The target is a cytochrome c oxidase copper chaperone from Agaricomycetes.

Target sequence: MFASISSWWGGSTPAAPEKPYDPTDPKQNPLNPKGLKPCCACPETKSARDDCFLKANPGEADEKCKELVQKHIACMRGYGFKI

Starting minibinder: SLKERLRLIEEKRKEAIKIVEEIIKKLKEKGEEDFAKSFETMKKMEKKGVIHELHLAFVEVIVEFLPEEKFPEIKKLLKEFIRVNKEILELEAQ

Structure prediction before any mutation:
Amino acid sequence: MFASISSWWGGSTPAAPEKPYDPTDPKQNPLNPKGLKPCCACPETKSARDDCFLKANPGEADEKCKELVQKHIACMRGYGFKI
Amino acid sequence: SLKERLRLIEEKRKEAIKIVEEIIKKLKEKGEEDFAKSFETMKKMEKKGVIHELHLAFVEVIVEFLPEEKFPEIKKLLKEFIRVNKEILELEAQ
């Protein structure tokens, strides 16, 4: 019977079975060799998206800025961010 | 009442502005100037009332990958910023 061995593992459900994927670590994510942070990656598309929202009237921004949002999302995905 | 709903939205918007100001302050204290500048823009959007679900989705990605060991206070503040803004969007949709 195998039941009595389990006492070695007294808090024994291992808490960390999988290494967390870190897209900012170039060793884990070759799409992001410089280790860009999600706050700050893709500055050109981010600025274009943000400027569009700042100029739009409330309630109109999502339609007027949709293509710029999609371009920024595509750039971020190109670095391996799951957005 | 409609007036009470609009007052609650404005109160939550002021709360969100205070949260983002604290985020900016703590980022600057840690020498994270580019990170802080990103949230200066978010603060302007909050003041104009143009924060959208897509902006919150972007902030959620930041929270997911922000190191807890280095930024525990900022990670907590970002989660509160997201929560408050989701409440605003929900009230505006009613």

All structures and effects on binding described here are computer predictions, not laboratory measurements.

## Mutant 1: M45L

M45L, in the binder's second helix, is predicted to be tolerated. Met45 rests against the target's Asp50 and Leu54, while the shorter leucine reaches only Leu54, so the Asp50 contact seems dispensable. The starting design remains the template, the best design so far, on which the next mutant is built.

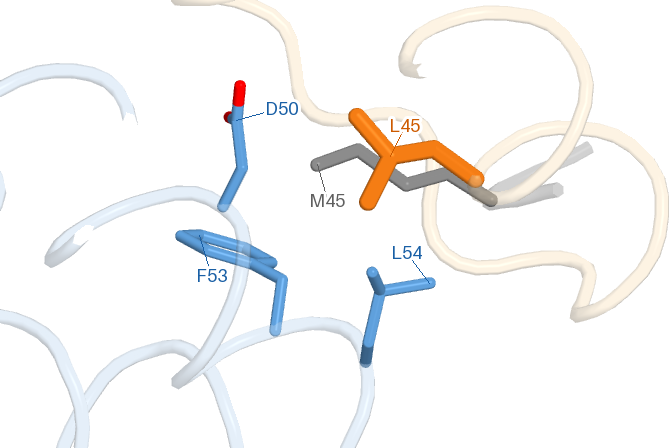
M45L beside target Asp50, Phe53 and Leu54, with the old side chain gray, the new one orange and target residues blue. Throughout, dashed lines are the polar contacts of just the one model drawn; the text counts only contacts that most of the models share.

## Mutant 2: H52K

In the loop between helices 2 and 3, H52K is predicted to be strongly advantageous. Histidine lies against the target's Phe53 and Asp62, whereas the longer, flexible lysine meets Pro58. No salt bridge appears, and the contacts do not explain so large a gain. This mutant becomes the template.

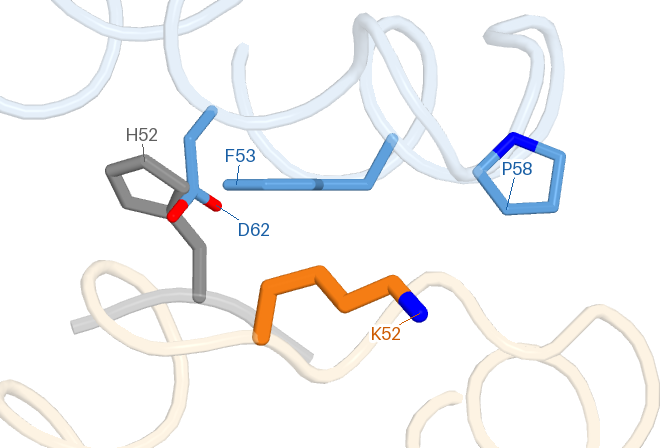
H52K with target Phe53, Pro58 and Asp62.

## Mutant 3: E60I

E60I, in helix 3, is predicted to be damaging. Neither side chain holds a steady contact with the target, but the binder's Phe58 loses touch with target Ile73. The harm may therefore be indirect, and Glu60 stays.

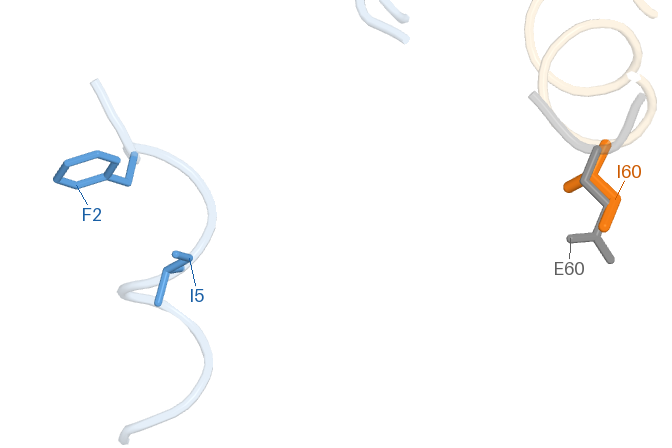
E60I with target Phe2 and Ile5.

## Mutant 4: V50S/L54K

Together, V50S/L54K are predicted to be severely damaging. In the template, loop residue Val50 touches the target's Phe53, Pro58 and Ala61. The binder's Leu54, in helix 3, meets target Trp8, Trp9, Asp62, Lys66 and Val69, with a backbone hydrogen bond to Asp62.

The mutant cannot be placed reliably on the target. Making both hydrophobic side chains polar plausibly removes important packing, though neither mutation can be blamed alone.

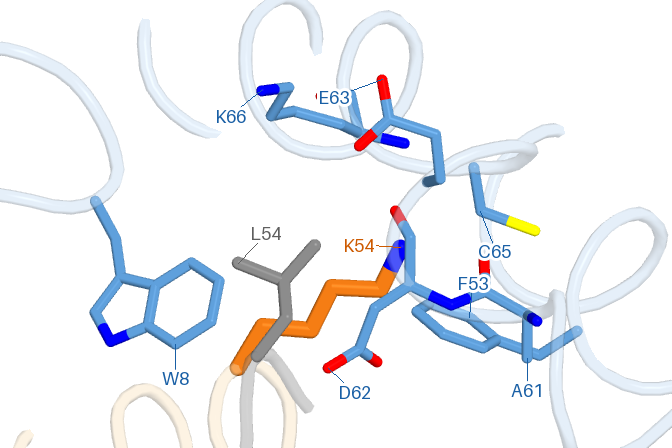
L54K laid onto the template's pose, near target Trp8, Phe53, Asp62 and Lys66.

## Mutant 5: R5K

The helix 1 mutation R5K is predicted to be tolerated. It preserves the positive charge, and neither residue consistently reaches the target. The template is unchanged.

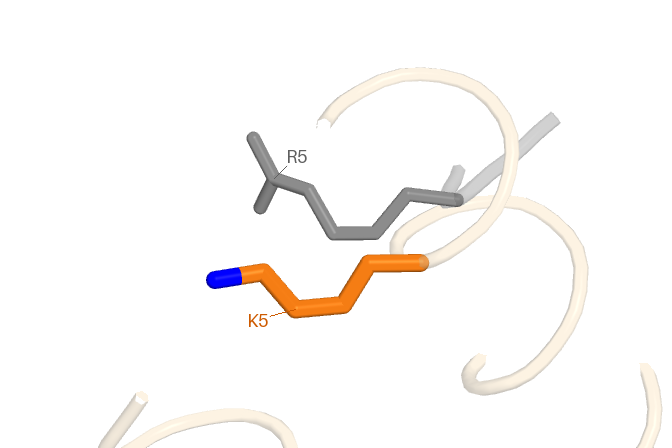
R5K, with no target residue close enough to draw.

## Mutant 6: K44M

K44M, in helix 2, is predicted to be tolerated. Lysine only grazes the target's Leu54, while methionine settles against it. The binder also shifts, and its Phe65 meets target Lys19. The added packing brings no clear benefit, so Lys44 stays.

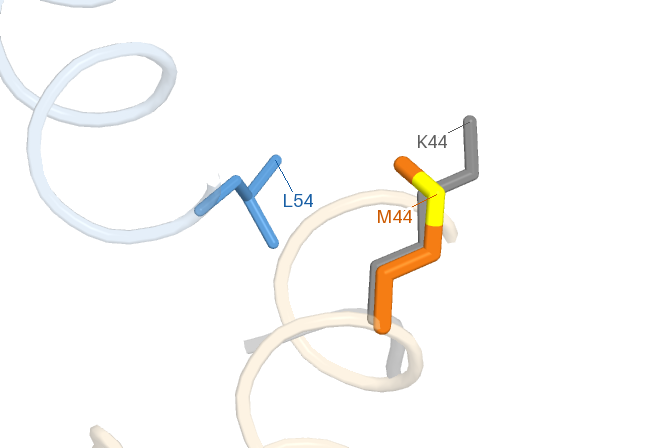
K44M beside target Leu54, with the old binder laid onto the new pose.

## Mutant 7: K48Y

A damaging effect is predicted for K48Y. Lys48, in helix 2, leans on the target's Leu54 and hydrogen-bonds to its backbone. Tyrosine keeps only the packing, and the missing bond may explain the cost. As the binder shifts, its Lys44 and Lys52 gain contacts with target Leu54 and Phe53 respectively, while its Val50 leaves target Pro58. The mutation is dropped.

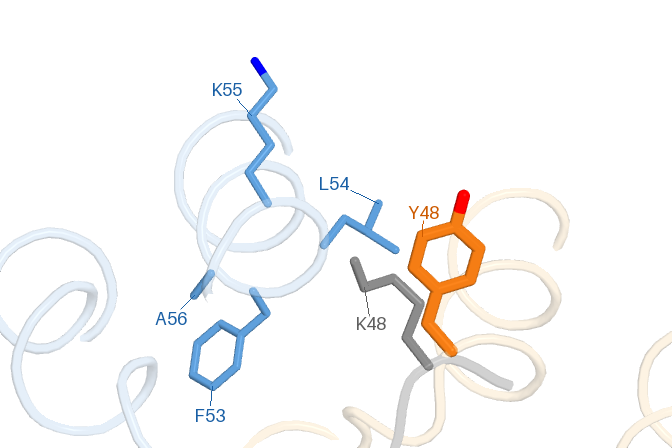
K48Y with target Phe53, Leu54, Lys55 and Ala56.

## Mutant 8: F58E

F58E, in helix 3, is predicted to be advantageous. Phenylalanine sits among the target's Arg49, His72, Ile73 and Met76. In a shifted pose, glutamate forms salt bridges with target Lys46 and Arg49, hydrogen-bonds to His72 and touches Ile83. A carboxylate probably suits this basic patch better than an aromatic ring does.

Among other adjustments, the binder's Lys48 gains a hydrogen bond to the backbone of target Ala56, while its Ser38 loses one to that of target Cys39. The template now carries H52K/F58E.

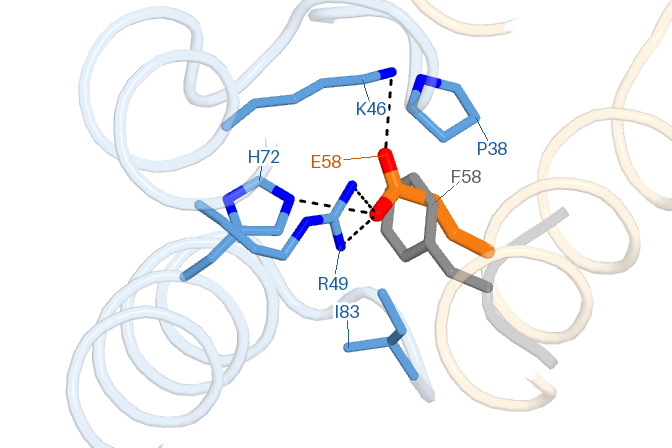
F58E with target Lys46, Arg49, His72 and Ile83, the old binder laid onto the new pose.

## Mutant 9: F35Y

Adding a hydroxyl in helix 2 through F35Y is predicted to be tolerated. The ring stays against target Cys39 and now reaches Lys37, which also forms a salt bridge with the binder's Asp34. Losses elsewhere, including binder Ile62 against target Cys39, may offset these gains. The template keeps Phe35.

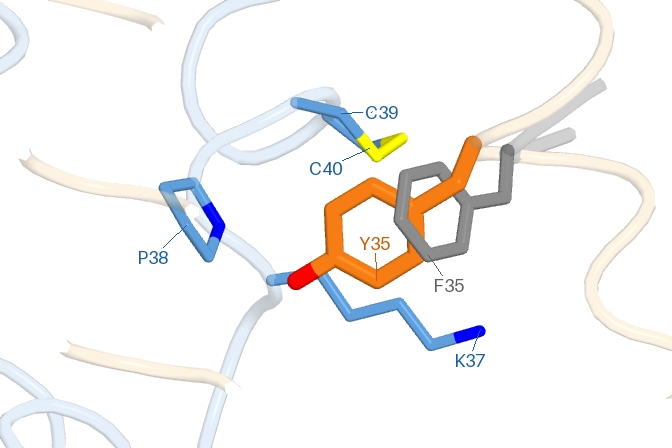
F35Y with target Lys37, Pro38, Cys39 and Cys40.

## Mutant 10: L54H

L54H is predicted to be tolerated. The binder's leucine touches target Arg49 and Val69, and histidine keeps both while adding Phe53. Next door, binder His55 gains a hydrogen bond to target Asp50. A polar ring appears to fit here, but gives too little benefit to change the template.

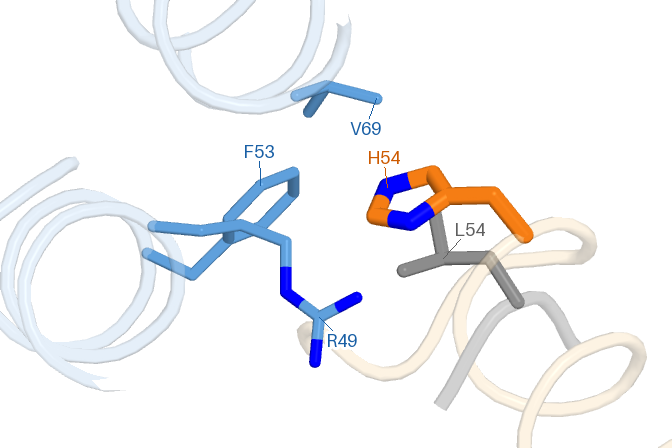
L54H with target Arg49, Phe53 and Val69.

## Mutant 11: H55M

In helix 3, H55M is predicted to be damaging. Both side chains contact the target's Phe53, but the neighbors change. Binder Leu54 trades target Arg49 for Ile73, and binder Glu58 loses its salt bridge to target Lys46. His55 may help position this stretch of helix, and it stays.

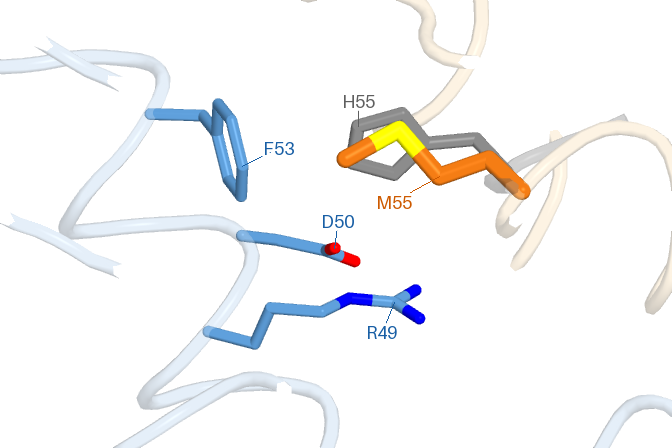
H55M with target Arg49, Asp50 and Phe53.

## Mutant 12: H55L/F65N

The helix 3 pair H55L/F65N is predicted to be severely damaging. Leu55 keeps the contact with target Phe53 and adds Arg49. Asn65 touches target Pro23, Pro38 and Phe81, where phenylalanine touched Asp22 and Pro23.

The binder's Glu58 again loses its bridge to target Lys46, and its Glu53 approaches the similarly negative target Asp62. Poorer charge pairing could explain the result, though the mutations' effects cannot be separated. Neither is kept.

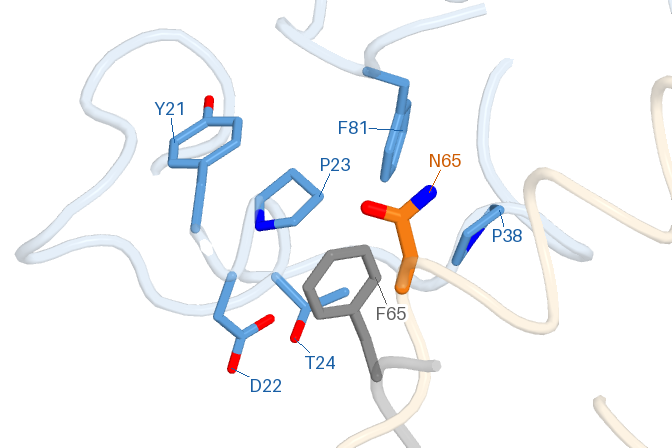
F65N with target Asp22, Pro23, Pro38 and Phe81.

## Mutant 13: E32Q

E32Q, in the loop before helix 2, is predicted to be tolerated. Glutamate's salt bridge with target Lys37 gives way to a glancing contact from neutral glutamine, suggesting that this bridge contributes little. The template stands.

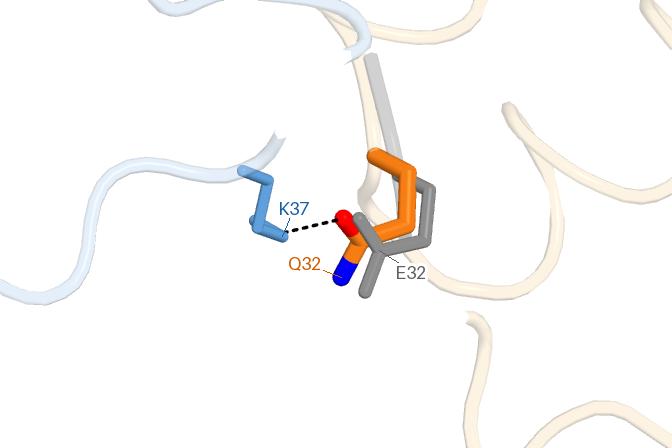
E32Q beside target Lys37.

## Mutant 14: F35W/L54F

Enlarging two side chains with F35W/L54F is predicted to be damaging. Trp35 retains the contact with target Cys39, and Phe54 adds target Phe53 to Arg49 and Val69. Binder Lys52 gains a salt bridge to target Asp62, and binder His55 exchanges packing against target Phe53 for a hydrogen bond to Asp50. However, the bridge from binder Glu58 to target Lys46 breaks, perhaps because the extra bulk disturbs the fit. Both mutations are dropped.

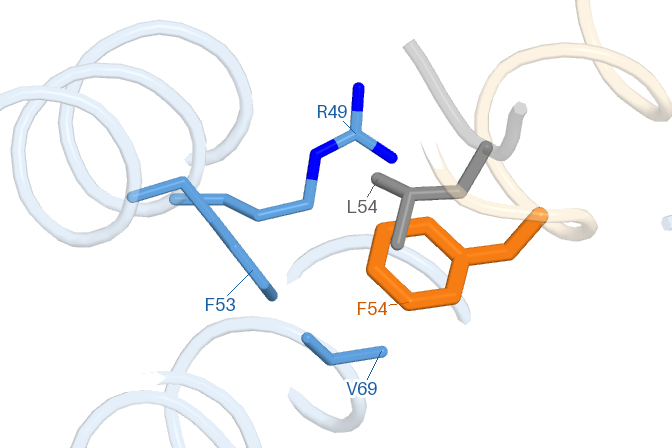
L54F with target Arg49, Phe53 and Val69.

## Mutant 15: E32N/I62T

E32N/I62T is predicted to be damaging. Asn32 gives up the salt bridge with target Lys37. In helix 3, threonine replaces isoleucine's packing against target Pro38 and Cys39 with a hydrogen bond to the Cys39 backbone. Since E32Q loses the same bridge harmlessly, I62T is the likelier cause, although it is not tested alone. The template is unchanged.

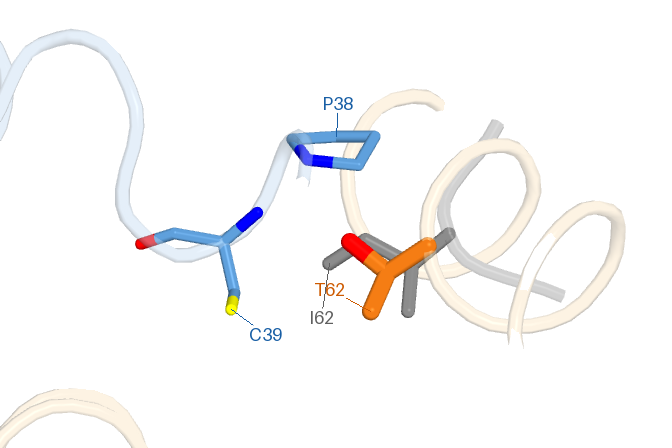
I62T with target Pro38 and Cys39.

## Mutant 16: F35Y/L54H

Combining two earlier mutations as F35Y/L54H is predicted to be advantageous. As before, Tyr35 adds target Lys37 to Cys39, and His54 adds target Phe53 to Arg49 and Val69. Binder Asp34 forms a salt bridge with target Lys37 and touches Cys40, and binder Val50 regains target Pro58. Meanwhile, binder Lys44 leaves target Leu54, and binder Phe65 leaves target Asp22 and Pro23.

Each mutation alone is merely tolerated, so two small benefits may be adding up. Both enter the template.

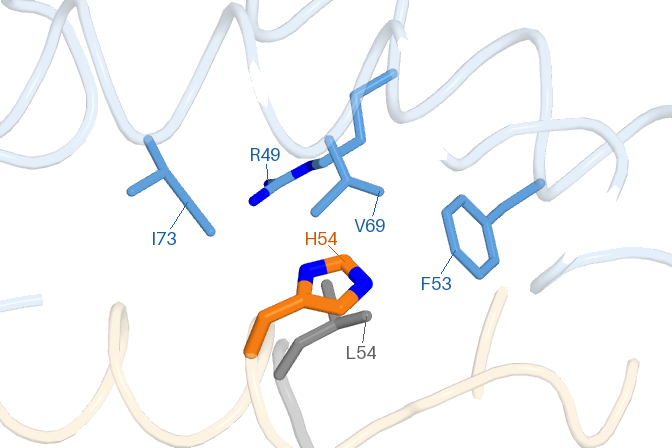
L54H in the double mutant, with target Arg49, Phe53, Val69 and Ile73.

## Mutant 17: K52N

K52N is predicted to be tolerated. In this template, lysine lies against the target's Phe53 and Asp62. Asparagine keeps the former contact and hydrogen-bonds to the latter, while binder His54 loses target Arg49 and Phe53. Positive charge at position 52 thus seems unnecessary in this setting, but Lys52 stays.

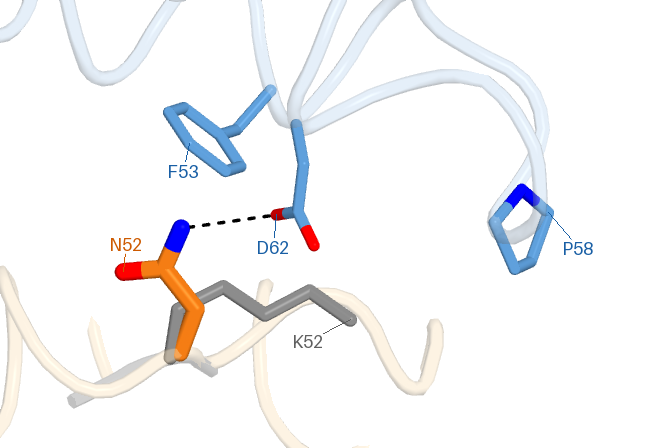
K52N with target Phe53, Pro58 and Asp62.

## Mutant 18: A57Q

In helix 3, A57Q is predicted to be tolerated. Alanine and the longer glutamine both just brush the target's Ile83, and the mutation is not kept.

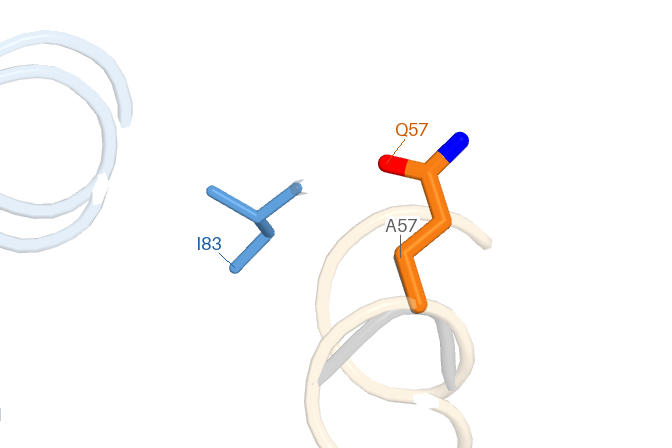
A57Q beside target Ile83.

## What the predictions favor

The best design overall is mutant 16, carrying F35Y/H52K/L54H/F58E, and it is predicted to bind far better than the starting design.

Its sequence: SLKERLRLIEEKRKEAIKIVEEIIKKLKEKGEEDYAKSFETMKKMEKKGVIKEHHLAEVEVIVEFLPEEKFPEIKKLLKEFIRVNKEILELEAQ

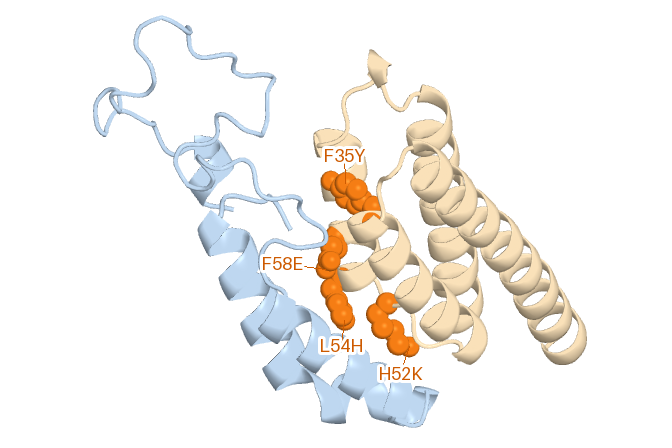
The final complex, with the target pale blue, the binder pale orange and side chains that differ from the start as orange spheres.

The predictions favor glutamate at binder position 58, facing the target's Lys46, Arg49 and His72. Around target Phe53, they favor a binder with Val50, His55 and lysine at 52, where asparagine also serves. Binder Tyr35, against target Lys37 and Cys39, helps when paired with binder His54. The binder's Lys48 supplies hydrogen bonds to the target backbone, while its Val61, Ile62 and Phe65 provide hydrophobic packing around target Pro38.

The predictions disfavor tyrosine at binder position 48, methionine at 55 and isoleucine at 60, along with the pairs F35W/L54F, E32N/I62T and especially V50S/L54K and H55L/F65N. Extra contacts alone are a poor guide: every mutant seen to break the salt bridge from binder Glu58 to target Lys46 gains contacts elsewhere, yet is predicted to be damaging.